Designing a nanobody against a GAF domain-containing protein

This site posed a problem of mixed chemistry: a binder had to cover greasy side chains while accommodating the charged ones beside them. The target, a GAF domain-containing protein from a Planctomycetota bacterium, offered nonpolar M1, L3, Y81 and L82 on strands, a helix carrying F16, T20 and acidic E23, and basic R26 and R79 in loops. Every structure and binding effect described here was predicted by computation, and none was measured.

Target sequence: MILQANLPTYHAVEQFVLSTLCEAERLDTGSTPMFAMPLTRSGQVCGLLFEIQGPRRLRKQAVWTPEENRILFYDASGRRYLEARLSQGPGVSELRQRLGASTNAA

Starting nanobody: QVQLQESGGGLVQAGGSLRLSCAASGYAISLLLSGWYRQAPGKEREFVAAIFRDGLILYADSVKGRFTISRDNAKNTVYLQMNSLKPEDTAVYYCAALRLYEDGKEYWGQGTQVTVSS

Predicted structure:
């Protein structure tokens, strides 16, 4: 199933991913921790992997690739069940800057 | 087992309004990611609108501000209110649902024709 979403900021992307992953597990977004991990290609960040752990210790994942303006959603068996195409989304340069700012916050 | 039945399509003049209905059976609509898609002759099927189980709503940019998706859980029905219709909105409109929690299976209605005349 393919959706269209307008997610102009990192926070909008993060909240959309959390809501969508929690929907698949009937989880509350306010109490469900989500982890974000950089994806790299040729030594450079090209996207994020988001992950939540479901109530049966099943992991749900989403992959955001800013250069492709899409987010792909996978079930615990690795099957893709949803694609969101972004009509607007942050660029890869904005993502790289945000991740650098996070590591500098010590 | 999940069945979707569209109704409410027809012929309407530009600037007019039409309301599509999608009645679900075999499963509670409140547990589905539901949406509307459309396909004009010679074009790919395109996303129109979706409503998530938790009430999050998405619209395609081409229909935002003119179309409204809604859901009535008591009637097990999802709606598409289409206002300010344009000839470019002419298409077969499909109801679709995704059963995310169980198997992630997609379900599609048969389609209903919407024709917008000048």
């Amino acid at each position: 199933m393919i959706l269209q979403a307008n997610l102009p900021t990192y926070h909008a992307v993060e909240q959309f991913v959390l809501s969508t992953l929690c929907e698949a597990e009937r989880l509350d977004t306010g109490s469900t921790p989500m982890f974000a991990m950089p994806l790299t290609r040729s030594g450079q960040v090209c996207g994020l992997l988001f992950e939540i752990q479901g109530p049966r210790r099943l992991r749900k994942q989403a992959v955001w690739t800013p250069e492709e303006n899409r987010i792909l959603f996978y079930d615990a068996s690795g099957r893709r069940y949803l694609e969101a195409r972004l009509s607007q989304g942050p660029g890869v340069s904005e993502l790289r800057q945000r991740l650098g700012a996070s590591t500098n916050a010590a | 087992q999940v069945q979707l039945q569209e109704s409410g399509g027809g012929l309407v003049q530009a600037g007019g309004s039409l309301r599509l209905s999608c009645a679900a059976s075999g499963y509670a609509i409140s547990l589905l990611l539901s949406g509307w898609y459309r396909q004009a002759p010679g074009k790919e099927r395109e996303f129109v609108a979706a409503i998530f189980r938790d009430g999050l709503i998405l619209y395609a940019d081409s229909v935002k501000g003119r179309f409204t998706i809604s859901r009535d859980n008591a009637k097990n029905t999802v709606y598409l209110q289409m206002n300010s219709l344009k000839p470019e909105d002419t298409a077969v409109y499909y109801c679709a649902a995704l059963r995310l929690y169980e198997d992630g299976k997609e379900y599609w209605g048969q389609g209903t024709q919407v024709t917008v005349s000048s």

Residues are numbered sequentially along each chain, without an antibody numbering scheme. All substitutions were in the nanobody, whose binding loops are CDR1, CDR2 and CDR3. Each round modified the current lead, initially the starting design, and was compared with it.

Round 1. L33N+G104E changed L33 in CDR1, which packed against target L82, and G104 in CDR3, which grazed target R79. The pair was predicted to impair binding severely and was dropped. No reliable bound pose emerged. A polar amide probably suited the greasy patch poorly, although the glutamate could also have been responsible.

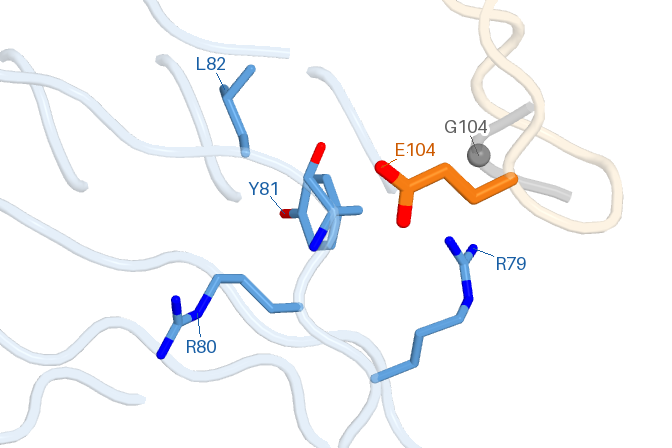
G104E overlaid on the earlier pose near target R79, R80, Y81 and L82, with the old side chain gray, the new one orange and target residues blue. Here and below, any dashes link polar atoms that lie close in one sampled model; the text follows the consensus of the predictions, so the two can differ.

Round 2. F52M+L58Y+Y101D replaced F52 and L58 in CDR2 and Y101 in CDR3. F52 lay against target L3, T20 and E23, L58 against target L3 and F16, and Y101 against target E25 and R26. The variant was a far poorer predicted binder and was discarded. It could not be placed with confidence. Losing two aromatic rings and crowding position 58 were both plausible causes, but the round could not separate them.

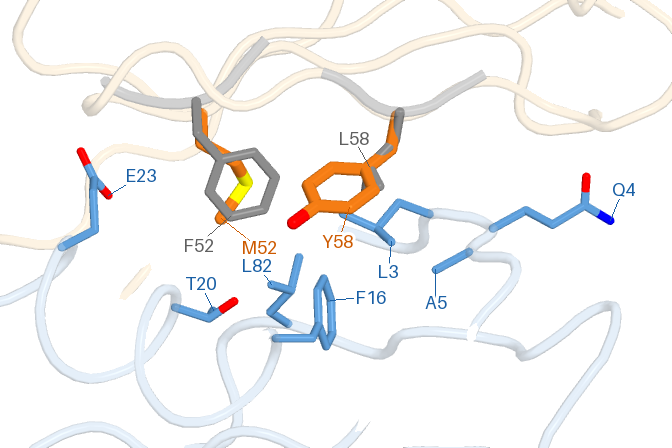
F52M and L58Y with target L3, Q4, A5, F16, T20, E23 and L82.

Round 3. L33W alone exchanged the CDR1 leucine resting on target L82 for tryptophan. Binding was predicted to be much worse, so leucine stayed. The complex had no dependable pose. Since tryptophan is also hydrophobic, the likely trouble was shape: its broad, rigid ring may not have fitted the space.

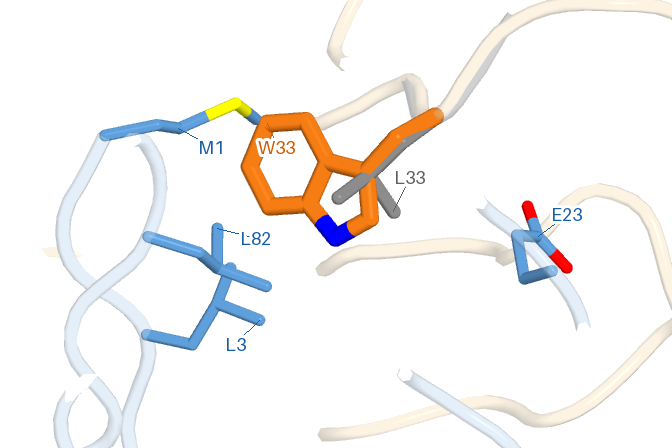
L33W overlaid on the earlier pose, with target M1, L3, E23 and L82.

Round 4. L98Y altered a CDR3 leucine that touched target M1 and L82. It was predicted to impair binding and was not kept. Tyrosine held on to M1 and hydrogen-bonded to the target's Y81 backbone, but neither it nor nanobody L33 now touched L82. Nanobody Y101 gained contacts with target E23 and A24, while F52 lost target T20 and L100 lost target E23. The new hydrogen bonds apparently did not repay the disturbed packing.

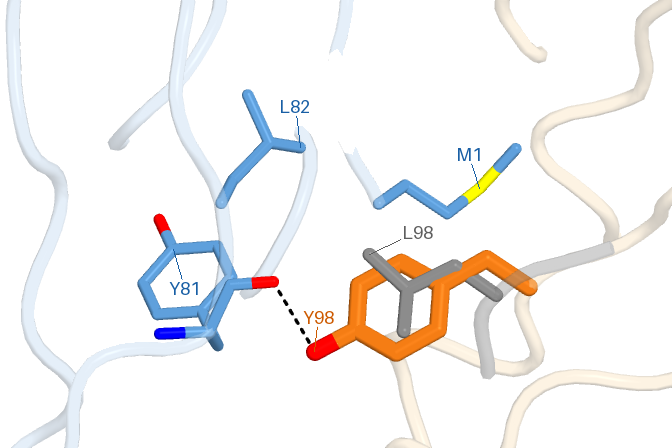
L98Y with target M1, Y81 and L82.

Round 5. F52H put histidine in place of the CDR2 ring lying on target L3, T20 and E23. This was predicted to be very damaging, and the current lead stood. No trustworthy pose was found. Histidine is aromatic too, but smaller and more polar, which suggested that the position needed a larger, greasier ring.

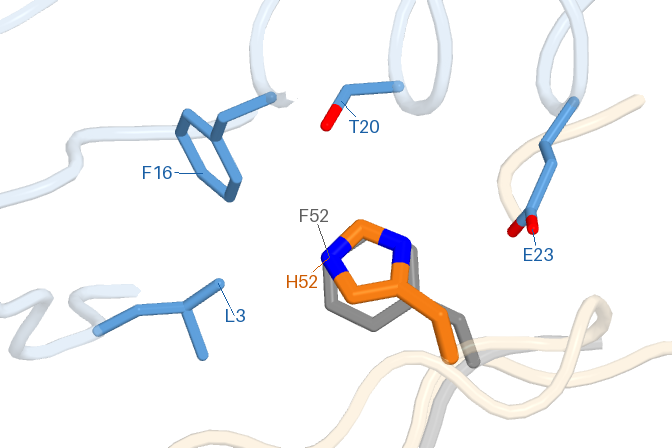
F52H with target L3, F16, T20 and E23.

Round 6. L33F+G35A+Y101T changed L33, on target L82, its CDR1 neighbor G35, which brushed target M1, and Y101, on target E25 and R26. The combination was predicted to bind far worse and was set aside. Its placement on the target was uncertain. Added bulk in CDR1 may have caused crowding, or the shorter threonine may have given up useful contact.

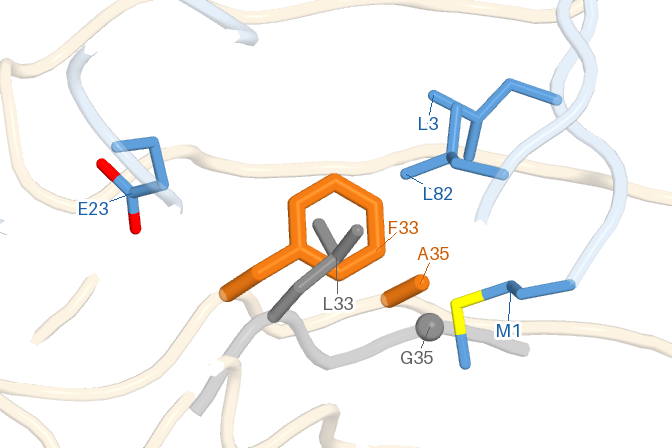
L33F and G35A with target M1, L3, E23 and L82.

Round 7. L31S+L100M replaced L31 in CDR1, which leaned on target R26, and L100 in CDR3, which touched target E23, A24 and Y81. The pair was predicted to improve binding and became the current lead. S31 hydrogen-bonded to R26, while M100 kept the leucine's partners. A hydroxyl may have been a more natural neighbor for arginine, and flexible methionine may have fitted more closely, but neither was tested alone.

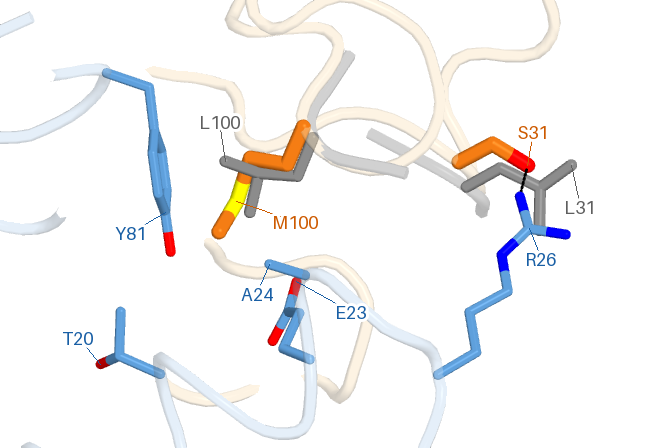
L31S and L100M with target T20, E23, A24, R26 and Y81.

Round 8. L33V+L98R+M100R changed three nonpolar residues. In the current lead, L33 touched target M1 and L82, L98 touched target M1, and M100 touched target E23, A24 and Y81. A large loss of binding was predicted, and none of the three was retained. No convincing pose remained. Burying arginines against largely nonpolar surface was probably costly, and valine may have been too short.

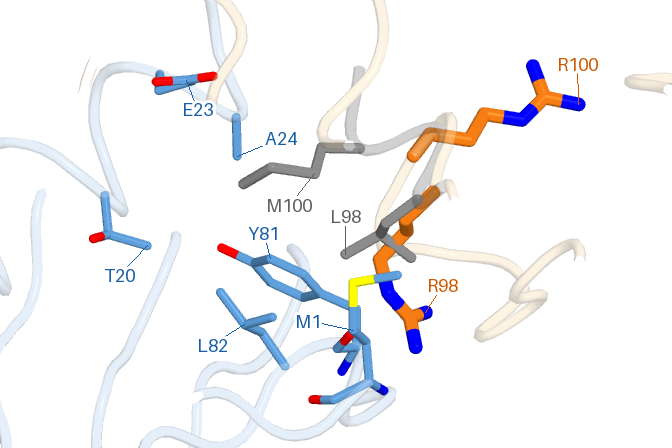
L98R and M100R overlaid on the earlier pose, with target M1, T20, E23, A24, Y81 and L82.

Round 9. L58P substituted proline for the CDR2 leucine packed against target L3 and F16. The result was a much poorer predicted binder and went no further. Its bound position could not be established. Proline lacks both leucine's reach and a backbone NH, so it may have removed packing and distorted the local backbone.

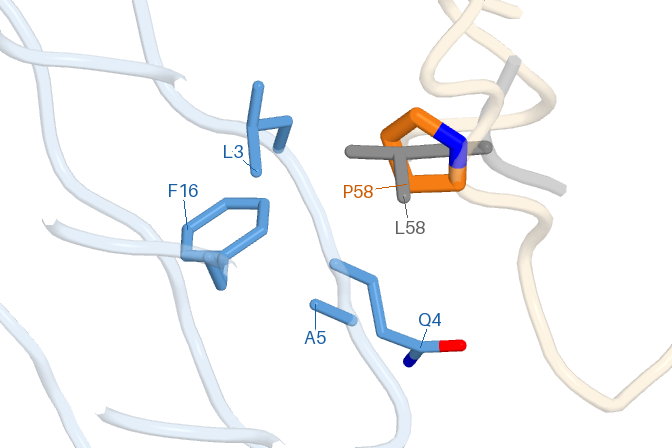
L58P with target L3, Q4, A5 and F16.

Round 10. A50M+F52Y enlarged two CDR2 residues: A50, which scarcely reached target L3, and F52, then touching target L3, F16, T20 and E23. The pair was predicted to be tolerated, with no clear gain, and was not adopted. M50 packed on L3, while Y52 lay along target S19, T20 and E23 and hydrogen-bonded to T20. Nanobody L33 lost target M1 and L82, and L56 lost target F16. Gains and losses seemingly cancelled, with tyrosine preserving the large ring at 52.

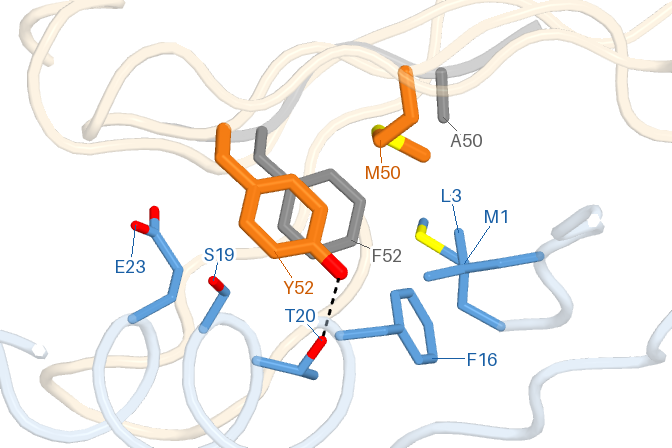
A50M and F52Y with target M1, L3, F16, S19, T20 and E23.

Round 11. L56I+A97I changed L56 in CDR2, which rested on target F16, and A97 in CDR3, at the fringe of target M1. The variant was predicted to bind worse and was dropped. I56 only grazed target S19, and I97 came no closer to M1. Nanobody M100 also lost target E23, and Y101 lost target R26. Packing appeared to have been surrendered with nothing in return, though either isoleucine could have been the cause.

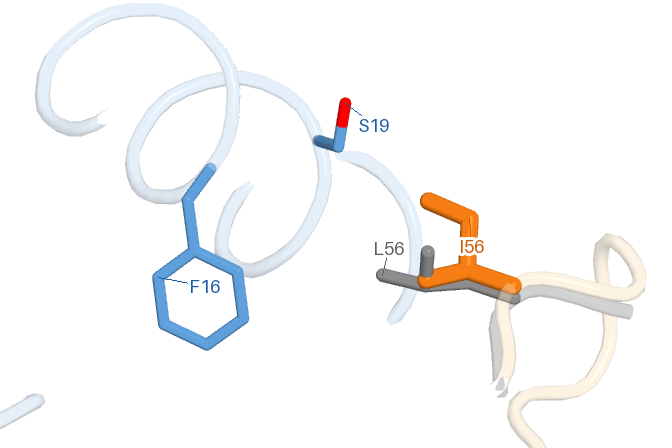
L56I with target F16 and S19.

Round 12. L56R replaced that same leucine on target F16 with arginine. It was predicted to improve binding greatly and gave the new current lead. R56 packed on target S19, hydrogen-bonded to T20 and formed a salt bridge with E23, although nanobody F52 lost its contact with T20. Arginine's long chain and positive tip probably matched this polar stretch of helix better than leucine could.

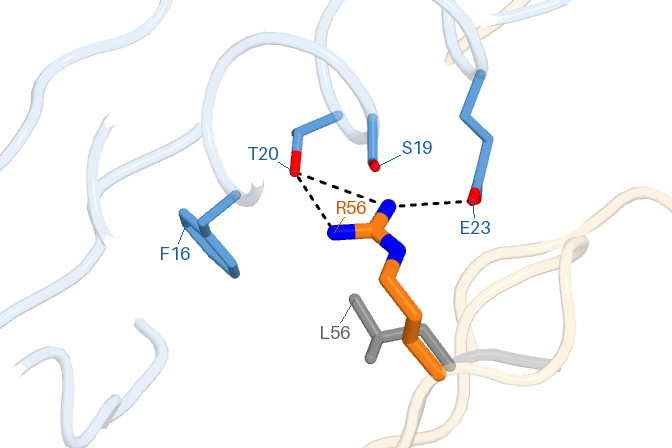
L56R with target F16, S19, T20 and E23.

Round 13. E102G removed a CDR3 side chain that had no steady contact with the target. Predicted binding was essentially unchanged, and the glutamate stayed. Glycine made no lasting contact either, though the hydrogen bond from nanobody S31 to target R26 reappeared. The side chain at 102 evidently contributed little.

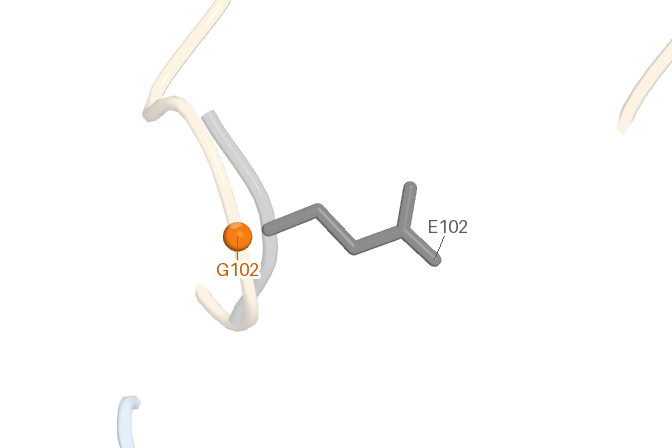
E102G, with no target residue close enough to be drawn.

Round 14. D54S+E102G+G104P combined that glycine with changes to G104, which skimmed target R79, and D54 in CDR2. D54 hydrogen-bonded through its backbone to target E23, which put two negative charges close together. The set was predicted to be neutral and was not carried forward. S54 kept the backbone bond and added a side-chain bond to E23, and P104 packed on target D75 and Y81. Nanobody L33 gained target L3, while R53 lost its packing on E23. The contacts did not explain why relieving the repulsion brought no net benefit.

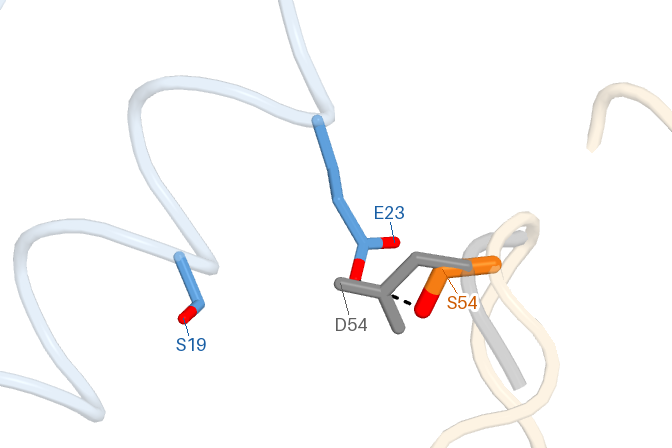
D54S with target S19 and E23.

Round 15. D54N+G104D+E106S changed D54 beside target E23, G104 near target R79, and E106 in CDR3, which packed on target M1 and hydrogen-bonded to its backbone. These substitutions were predicted to be severely damaging and were rejected. N54 kept the backbone bond to E23 and D104 touched R79, while S106 retained the bond to M1 but lost the packing. Nanobody R56 lost its salt bridge to E23, and R53 formed one instead. That exchange or the reduced cover on M1 may have caused the loss.

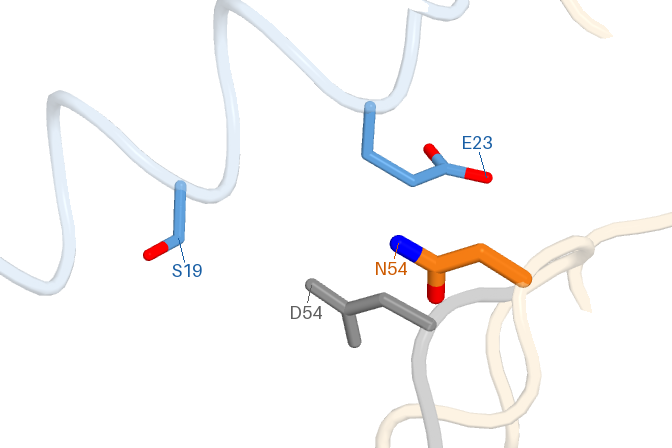
D54N with target S19 and E23.

Round 16. R53S+D103I replaced R53 in CDR2, which hydrogen-bonded to target E23 and packed on it and on the like-charged R26. It also replaced D103 in CDR3, whose backbone bonded to target R79. The variant was predicted to bind about equally well, leaving the current lead in place. S53 bonded to E23 through both backbone and side chain, and nanobody Y27 gained a hydrogen bond to R26. However, I103 only brushed target D75 and R79, and nanobody D61 lost its bond to target S87. Relief of repulsion may have been offset by the lost bonds.

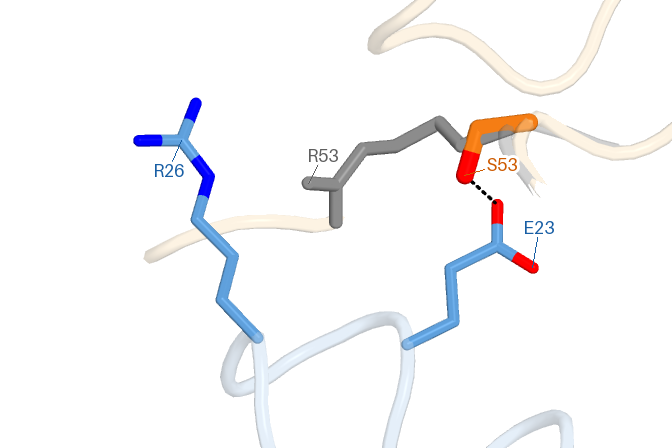
R53S with target E23 and R26.

Round 17. R53S+D103I+G104P repeated those changes to R53, beside target E23 and R26, and D103, bonded to target R79, and also replaced G104 at the edge of R79. The trio was predicted to be advantageous and became the current lead. S53 and Y27 bonded as in round 16, and I103 made no steady contact. P104 packed on target K60, D75 and Y81, the nanobody's E102 backbone bonded to K60, and M100 reached target T20. Only the proline distinguished this variant from the previous one, so it probably helped by adding surface and stiffening CDR3. Round 14 suggested that this benefit depended on the accompanying substitutions.

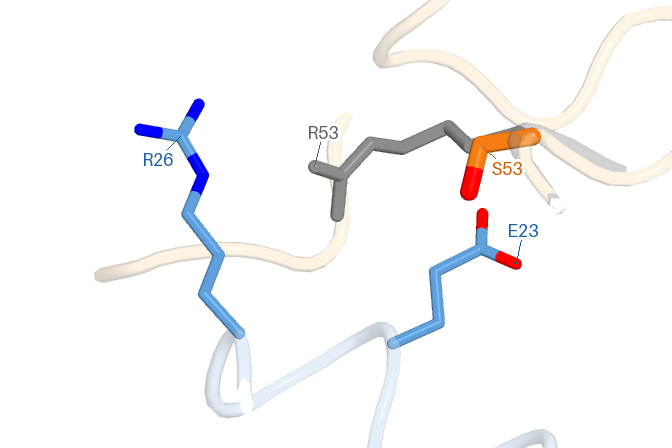
R53S with target E23 and R26.

Round 18. Y59M changed a CDR2 tyrosine that made only glancing contact with target Q4. No real change in binding was predicted, and tyrosine was retained. Methionine touched Q4 just as lightly, suggesting that this side chain was peripheral.

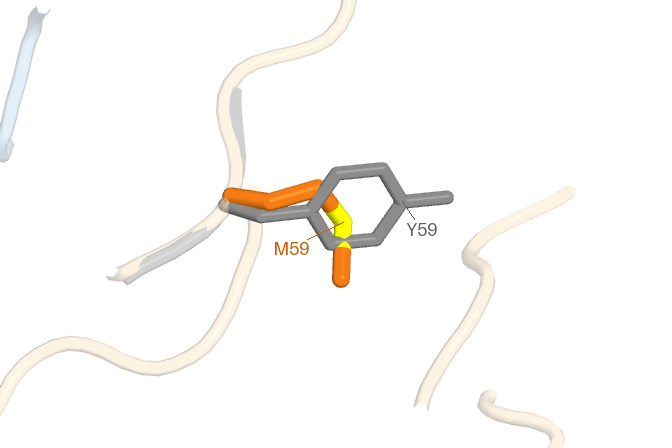
Y59M, with no target residue close enough to be drawn.

The best design was that of round 17, carrying L31S+R53S+L56R+L100M+D103I+G104P. It was predicted to bind far better than the starting nanobody, with a confidently modelled interface.

Final nanobody: QVQLQESGGGLVQAGGSLRLSCAASGYAISSLLSGWYRQAPGKEREFVAAIFSDGRILYADSVKGRFTISRDNAKNTVYLQMNSLKPEDTAVYYCAALRMYEIPKEYWGQGTQVTVSS

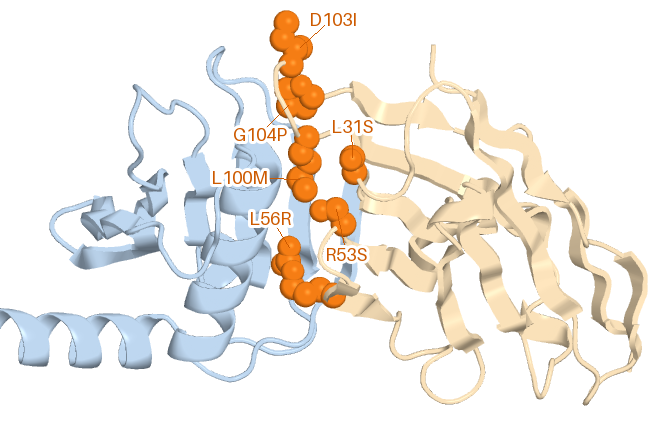
The whole final complex, with the target pale blue, the nanobody pale orange and side chains that differ from the start as orange spheres.

For this target, the predictions favored a closely fitted nonpolar core. Nanobody L33 and L98 covered target M1 and L82, L58 covered target L3, A5 and F16, and position 52 suited phenylalanine, or tyrosine alongside M50. Framework residues Y37, F47 and D61, never varied, held the target's N-terminal strand together with E106.

Around that core, the predictions favored polar partners for the target's helix, above all arginine at nanobody position 56, reaching target T20 and E23. Serines at 31 and 53 and methionine at 100 belonged to favorable combinations, though none was isolated. Proline at 104 helped in the S53 and I103 background by meeting target K60, D75 and Y81. The side chains at 59 and 102 mattered little.

The predictions argued against bulky rings at 33 or 98, histidine at 52 and proline at 58. Less certainly, because the evidence came from combinations, they disfavored polar or charged residues in the core, replacing Y101, shortening E106, and changes that cost R56 its salt bridge to target E23.